Mutating a minibinder against a Ferroglobus DsrE family protein

A tyrosine on a loop marks one edge of the site on this target, a DsrE family protein from Ferroglobus. Beside it, helices and strands form a largely hydrophobic surface with lysines around the rim. All structures and binding outcomes here come from computation, and none has been measured.

Target sequence: MAEKKLVFVLSKGLNYPDIARTTLMLAALSANLGIKTTVFCFQDGVEIMVKGALDKEEVKPGVPTIRQRLNEAIEAGVKIYVCSQTLVVRKIKEEDIIDEVEVAGAATFIYLALEADKVICIG

Starting binder: SNFSEEQKEKLEKLIEFIEEELEFEEEWLEEMEEEGGYDEEDIEEQRELIQILKEFLEVLREMLGS

Predicted structure:
Amino acid sequence: MAEKKLVFVLSKGLNYPDIARTTLMLAALSANLGIKTTVFCFQDGVEIMVKGALDKEEVKPGVPTIRQRLNEAIEAGVKIYVCSQTLVVRKIKEEDIIDEVEVAGAATFIYLALEADKVICIG
Amino acid sequence: SNFSEEQKEKLEKLIEFIEEELEFEEEWLEEMEEEGGYDEEDIEEQRELIQILKEFLEVLREMLGS
């Protein structure tokens, strides 16, 4: 299989949970197909990566949680970054971000986007 | 294409799954637009969800046809 690279931009969180869950689900499915898959988080997408943030998620019967979809994406090998500028603007300390994701800036995003076969961005 | 037969079947089944999800979400959007209980942000969220599915489907179809 020719190696494809896919970048998902996630800028929605608990206020638009269907978008967050779907983005993470598709990222996991992509990685399970063997696609080199990245989720790059901006804005509200960064806030769901703060330790304890997903404890506030409303659980609806029959609907997978953002936490479940995130864990599936991590297990599938999806690489997850959070925007360093969002951390500065929203006064989020890097130490408060979950260990499974990395902090990165605009230069990293640009290199990932230029290397990717597709950037899926909503918003 | 360098796909094994198993990989091709898996990709085709995933495309069908995403196509079915897309159809459901498009029908739901039509219902939301016809009903009066949804504000513009709810409708825009549904449109964004549909767009994510369409873009992912495009990637899958390119993989199958390349």

The 66-residue binder meets the target mainly through its second helix. Each trial mutates the parent, meaning the best design so far.

Trial 1 puts tyrosine in place of Phe3, a loop residue touching the target's Met1, and tryptophan in place of Glu58, which forms a salt bridge from the second helix to the target's Lys118. The sequence containing both is predicted to bind more loosely. No reliable bound arrangement emerges. Losing the charge pair may matter, but the two mutations cannot be separated, and neither is kept.

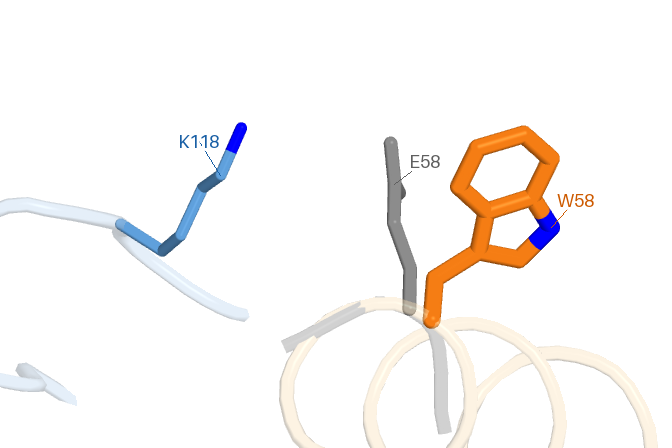
Tryptophan in place of Glu58 near the target's Lys118, with the old side chain gray, the new one orange and target residues blue. Here and below, any dashes link polar atoms that lie close in one sampled model; the text goes by what most predictions agree on, which may be fewer bonds.

Trial 2 puts isoleucine in place of Val59, which rests against the target's Leu6 and Lys118. With this mutation applied, predicted binding goes down. Again the complex cannot be placed with confidence, leaving no contacts to explain the result. The parent stays.

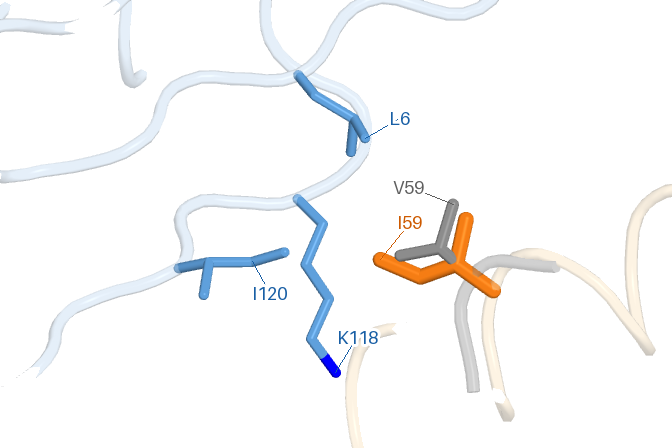
Isoleucine in place of Val59, with the target's Leu6, Lys118 and Ile120.

Trial 3 puts leucine in place of Ile52, a second-helix residue touching only the target's Ile122. Mutated this way, the binder is expected to bind more strongly. Leu52 keeps that contact and also reaches the target's Phe8, Thr22, Thr23 and Leu26. Leucine branches farther from the backbone, which probably lets the same bulk settle deeper into this surface. This design becomes the parent.

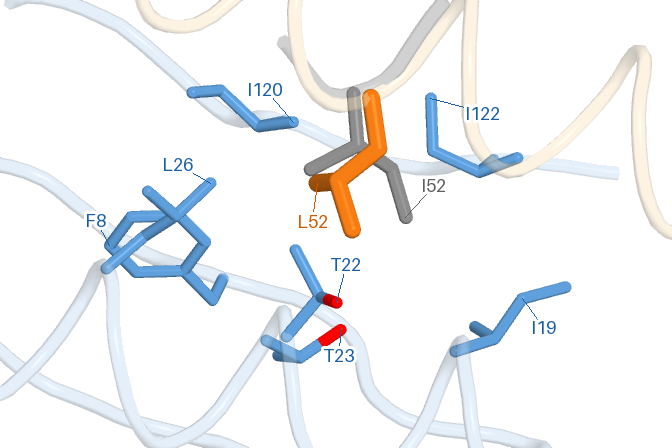
Leucine in place of Ile52, with target residues including Phe8, Thr22, Thr23, Leu26 and Ile122.

Trial 4 puts phenylalanine in place of Leu49, which lies against the target's Thr22, and tyrosine in place of Leu60, which grazes the target's Leu33. When we introduce the pair, we see looser predicted binding. Phe49 adds the target's Asp18, and Tyr60 hydrogen bonds to the target's Ser30 and Leu26 backbone. Elsewhere some contacts form, while the binder's Leu14, Glu45 and Glu48 each lose a hydrophobic partner. The rings may shift how the helices sit, though neither can be blamed alone. Both are dropped.

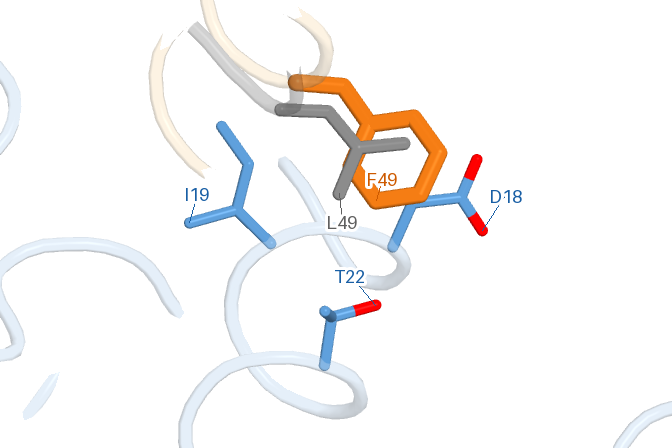
Phenylalanine in place of Leu49, with the target's Asp18, Ile19 and Thr22.

Trial 5 puts tyrosine in place of Phe56, whose ring sits among the target's Leu6, Phe8, Leu26, Ser30 and Ile120. Relative to the parent, modelled binding moves sharply upward. Tyr56 retains the hydrophobic neighbours and hydrogen bonds to Ser30. Giving that serine a polar partner in greasy surroundings is the likely benefit, even though the binder's Leu52 slips away from the target's Phe8 and Thr23. The tyrosine is carried forward.

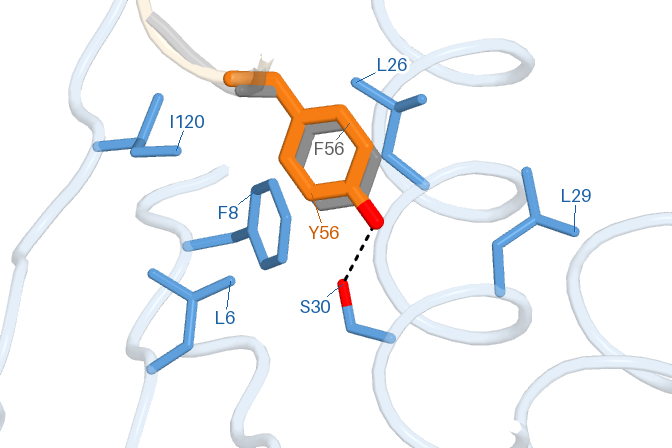
Tyrosine in place of Phe56, with the target's Leu6, Phe8, Leu26, Leu29, Ser30 and Ile120.

Trial 6 puts methionine in place of Glu48, which touches the target's Ile19 and Ile122, and tryptophan in place of Met63, which touches the target's Lys4 and Ile35. Swapping these in leaves a much stronger predicted binder. Met48 lies against the target's Lys12, Tyr16 and Ile19, while Trp63 keeps methionine's partners and adds the target's Asp117 and Lys118. Methionine plausibly suits a hydrophobic patch better than a charge does, and a broad indole can cover the carbon stems of lysines. The credit belongs to the pair, and both join the parent.

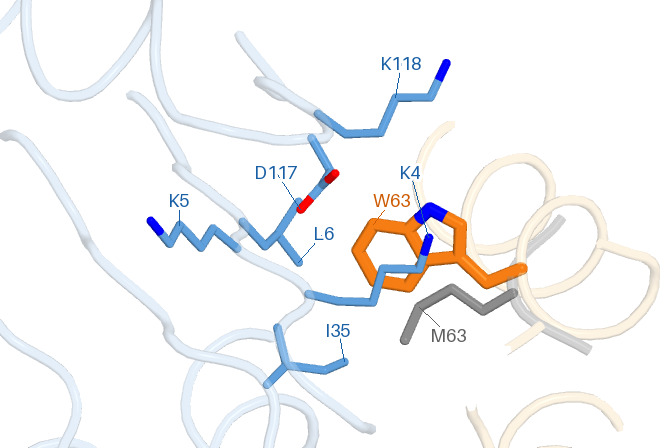
Tryptophan in place of Met63, with target residues including Lys4, Ile35, Asp117 and Lys118.

Trial 7 puts lysine in place of Glu45 and isoleucine in place of Val59. Glu45 touches the target's Tyr16, Asp18 and Ile19, hydrogen bonding to the Asp18 backbone despite their like charges. Val59 now touches only the target's Lys118. The sequence containing both mutations is predicted to bind about as tightly as the parent. Lys45 stays against Tyr16 and hydrogen bonds to the target's Asn15 backbone, and Ile59 adds the target's Ile120. Gains and losses may balance, and the parent stands.

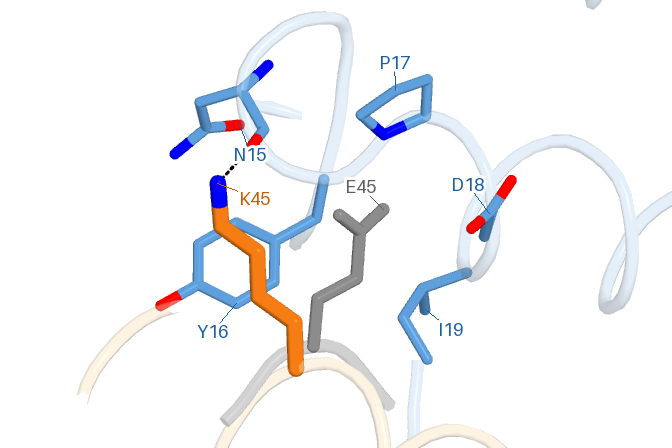
Lysine in place of Glu45, with the target's Asn15 through Ile19.

Trial 8 puts serine in place of Asn2, a loop residue that brushes the target's Ala2. With this applied, computed binding stays essentially flat. Ser2 holds no lasting contact, suggesting that this tip contributes little. The mutation is not kept.

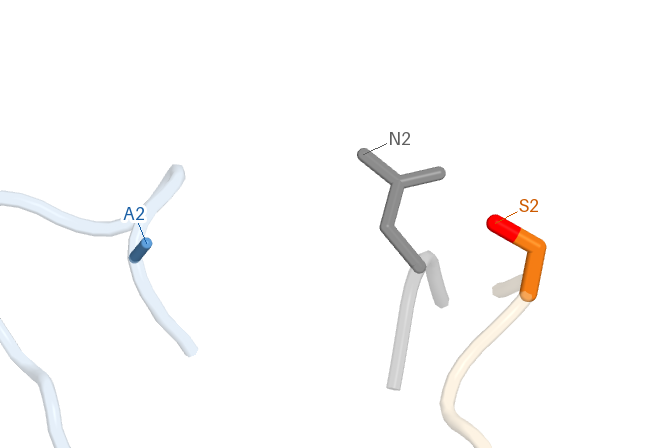
Serine in place of Asn2, with the target's Ala2.

Trial 9 puts methionine in place of Leu11, which grazes the target's Leu33 from the first helix, and glutamate in place of Trp63, which covers the target's Lys4, Ile35, Asp117 and Lys118. So mutated, the binder is expected to bind less strongly. Met11 still only grazes Leu33. Glu63 forms a salt bridge with Lys4 but loses the other partners, and the binder's Lys10, Phe17 and Leu53 also lose contacts. Removing the indole is the likelier cause, although it is not tested alone. The parent is unchanged.

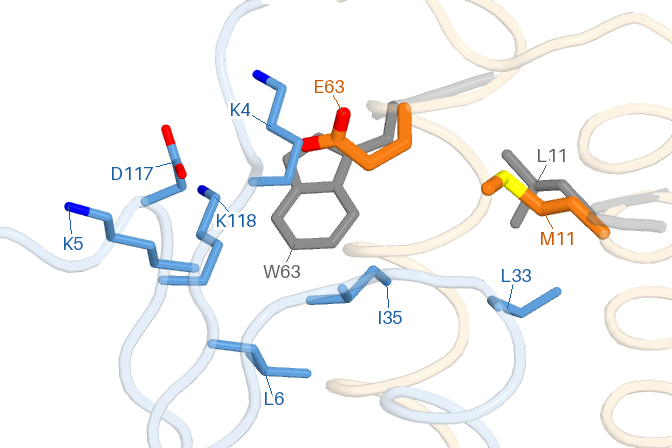
Glutamate in place of Trp63 and methionine in place of Leu11, with target residues including Lys4, Leu33, Ile35, Asp117 and Lys118.

Trial 10 puts isoleucine alone in place of Val59, which leans on the target's Lys118. When we introduce it, predicted binding holds about steady. Ile59 again reaches the target's Ile120, without evident benefit. The same mutation hurt the starting design, so its effect seems to depend on the surrounding interface. Valine stays.

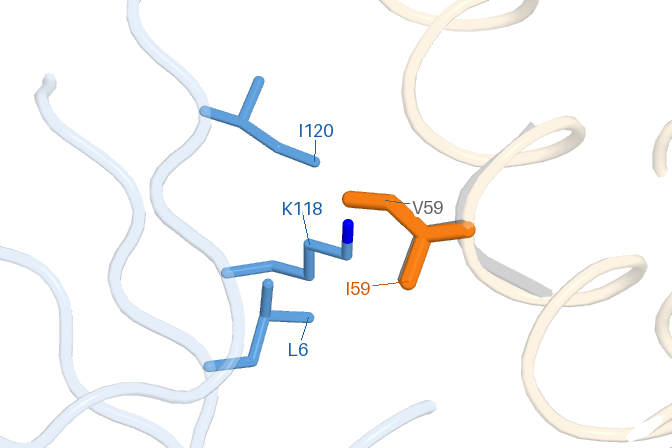
Isoleucine in place of Val59, with the target's Leu6, Lys118 and Ile120.

Trial 11 puts lysine in place of Glu45, beside the target's Tyr16, Asp18 and Ile19, and glutamine in place of Arg61, a second-helix residue with no stable target contact. Modelled binding moves neither clearly up nor down. Lys45 again finds Tyr16 and the target's Asn15 backbone, while Gln61 remains unengaged and probably matters little. Neither is retained.

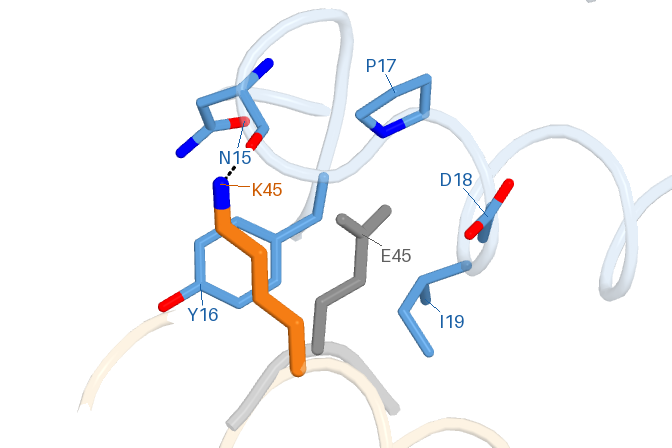
Lysine in place of Glu45, with the target's Asn15 through Ile19.

Trial 12 puts lysine alone in place of Glu45, the acid close to the target's Asp18. The swap leaves a roughly equal predicted binder. The like-charge pairing disappears, but so do the contacts with the target's Asp18 and Ile19, and the hydrogen bond moves to the target's Asn15 backbone. This looks like an even trade, and glutamate stays.

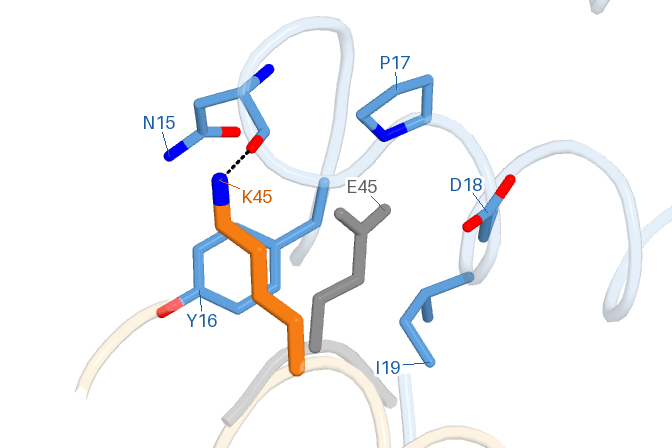
Lysine in place of Glu45, with the target's Asn15 through Ile19.

Trial 13 puts arginine in place of Gln51, which lies against the target's Ile122. The sequence containing it is predicted to bind with much the same tightness. Arg51 makes the same contact, presumably because either side chain offers a carbon stem. The parent stands.

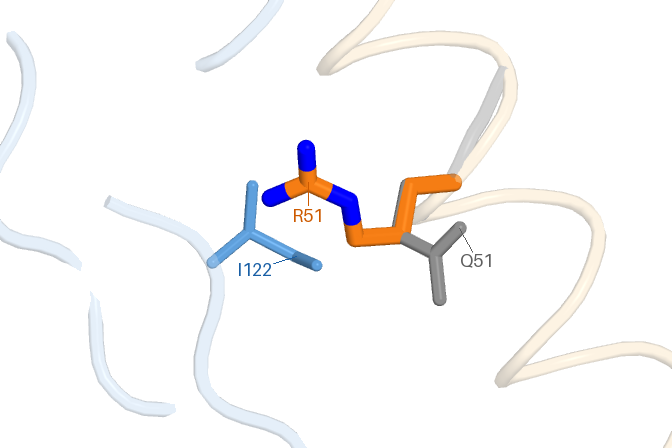
Arginine in place of Gln51, with the target's Ile122.

Trial 14 puts serine in place of Gln7, a first-helix residue without a persistent target partner. With this applied, expected binding stays about level. Ser7 finds no partner either, and the binder's Phe3 leaves the target's Lys4, apparently at little cost. Glutamine is retained.

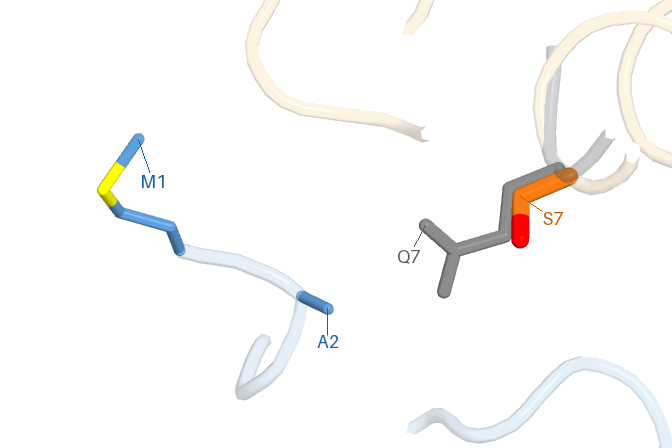
Serine in place of Gln7, with the target's Met1 and Ala2.

Trial 15 puts alanine in place of Asn2, which lightly touches the target's Ala2. The mutated binder is predicted to bind about as strongly. The alanine merely brushes the target's Met1, again suggesting a tolerant position. The parent is unchanged.

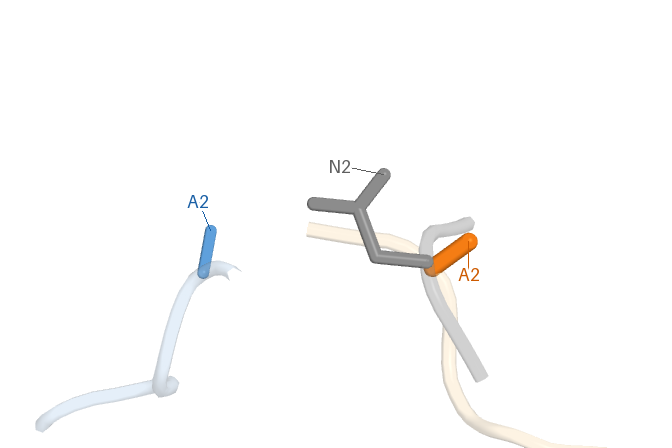
Alanine in place of Asn2, with the target's Ala2.

Trial 16 puts alanine in place of Glu44, which skims the target's Tyr16 from the second helix. When we introduce it, computed binding is roughly steady. That faint contact disappears, so it probably contributes little. The mutation is set aside.

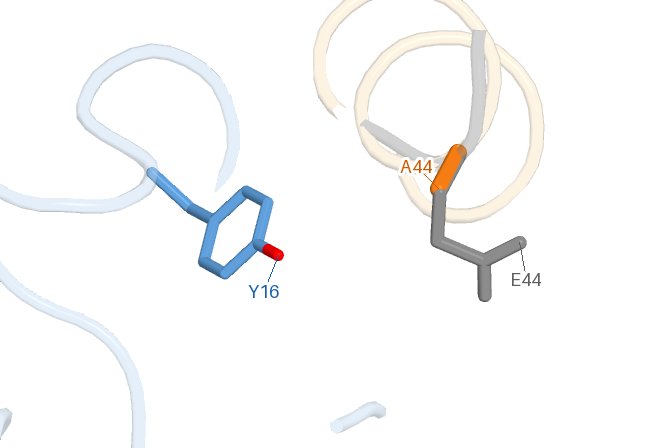
Alanine in place of Glu44, with the target's Tyr16.

The best design is the one from trial 6, carrying Met48, Leu52, Tyr56 and Trp63. It has a confidently modelled interface and is predicted to bind far better than the start.

Final binder: SNFSEEQKEKLEKLIEFIEEELEFEEEWLEEMEEEGGYDEEDIEEQRMLIQLLKEYLEVLREWLGS

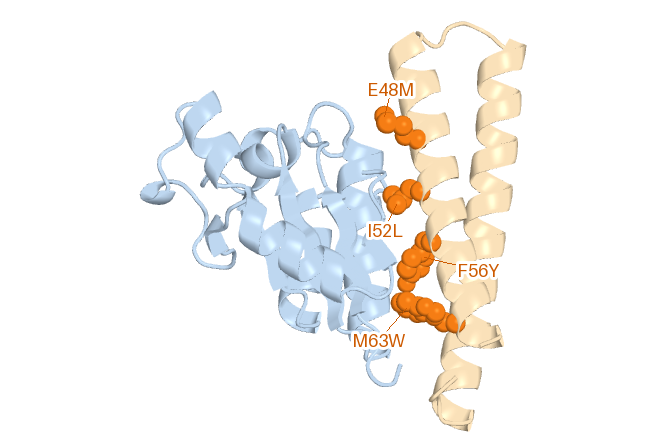
The final complex, with the target pale blue, the binder pale orange and side chains that differ from the start as orange spheres.

The predictions favor a hydrophobic stripe along the binder's second helix. Position 56 wants tyrosine, with its ring among the target's Leu6, Phe8, Leu26 and Ile120 and its hydroxyl at the target's Ser30. Position 52 prefers leucine to isoleucine, spanning the target's Thr22, Leu26 and Ile122. Methionine at 48 and tryptophan at 63 are favored together, covering the target's Tyr16 and Ile19 at one end and Lys4, Ile35 and Lys118 at the other. The binder's Leu14, Phe17, Leu49 and Leu53 add hydrophobic support, and its Glu62 pairs with the target's Lys118.

The tested mutations at binder positions 2, 7, 44, 45, 51 and 61 make little predicted difference, and isoleucine at 59 is neutral at best. The predictions disfavor three combinations: Tyr3 with Trp58, Phe49 with Tyr60, and Met11 with Glu63. The latter two suggest avoiding a new hydrogen bond or salt bridge when it comes at the cost of hydrophobic contacts.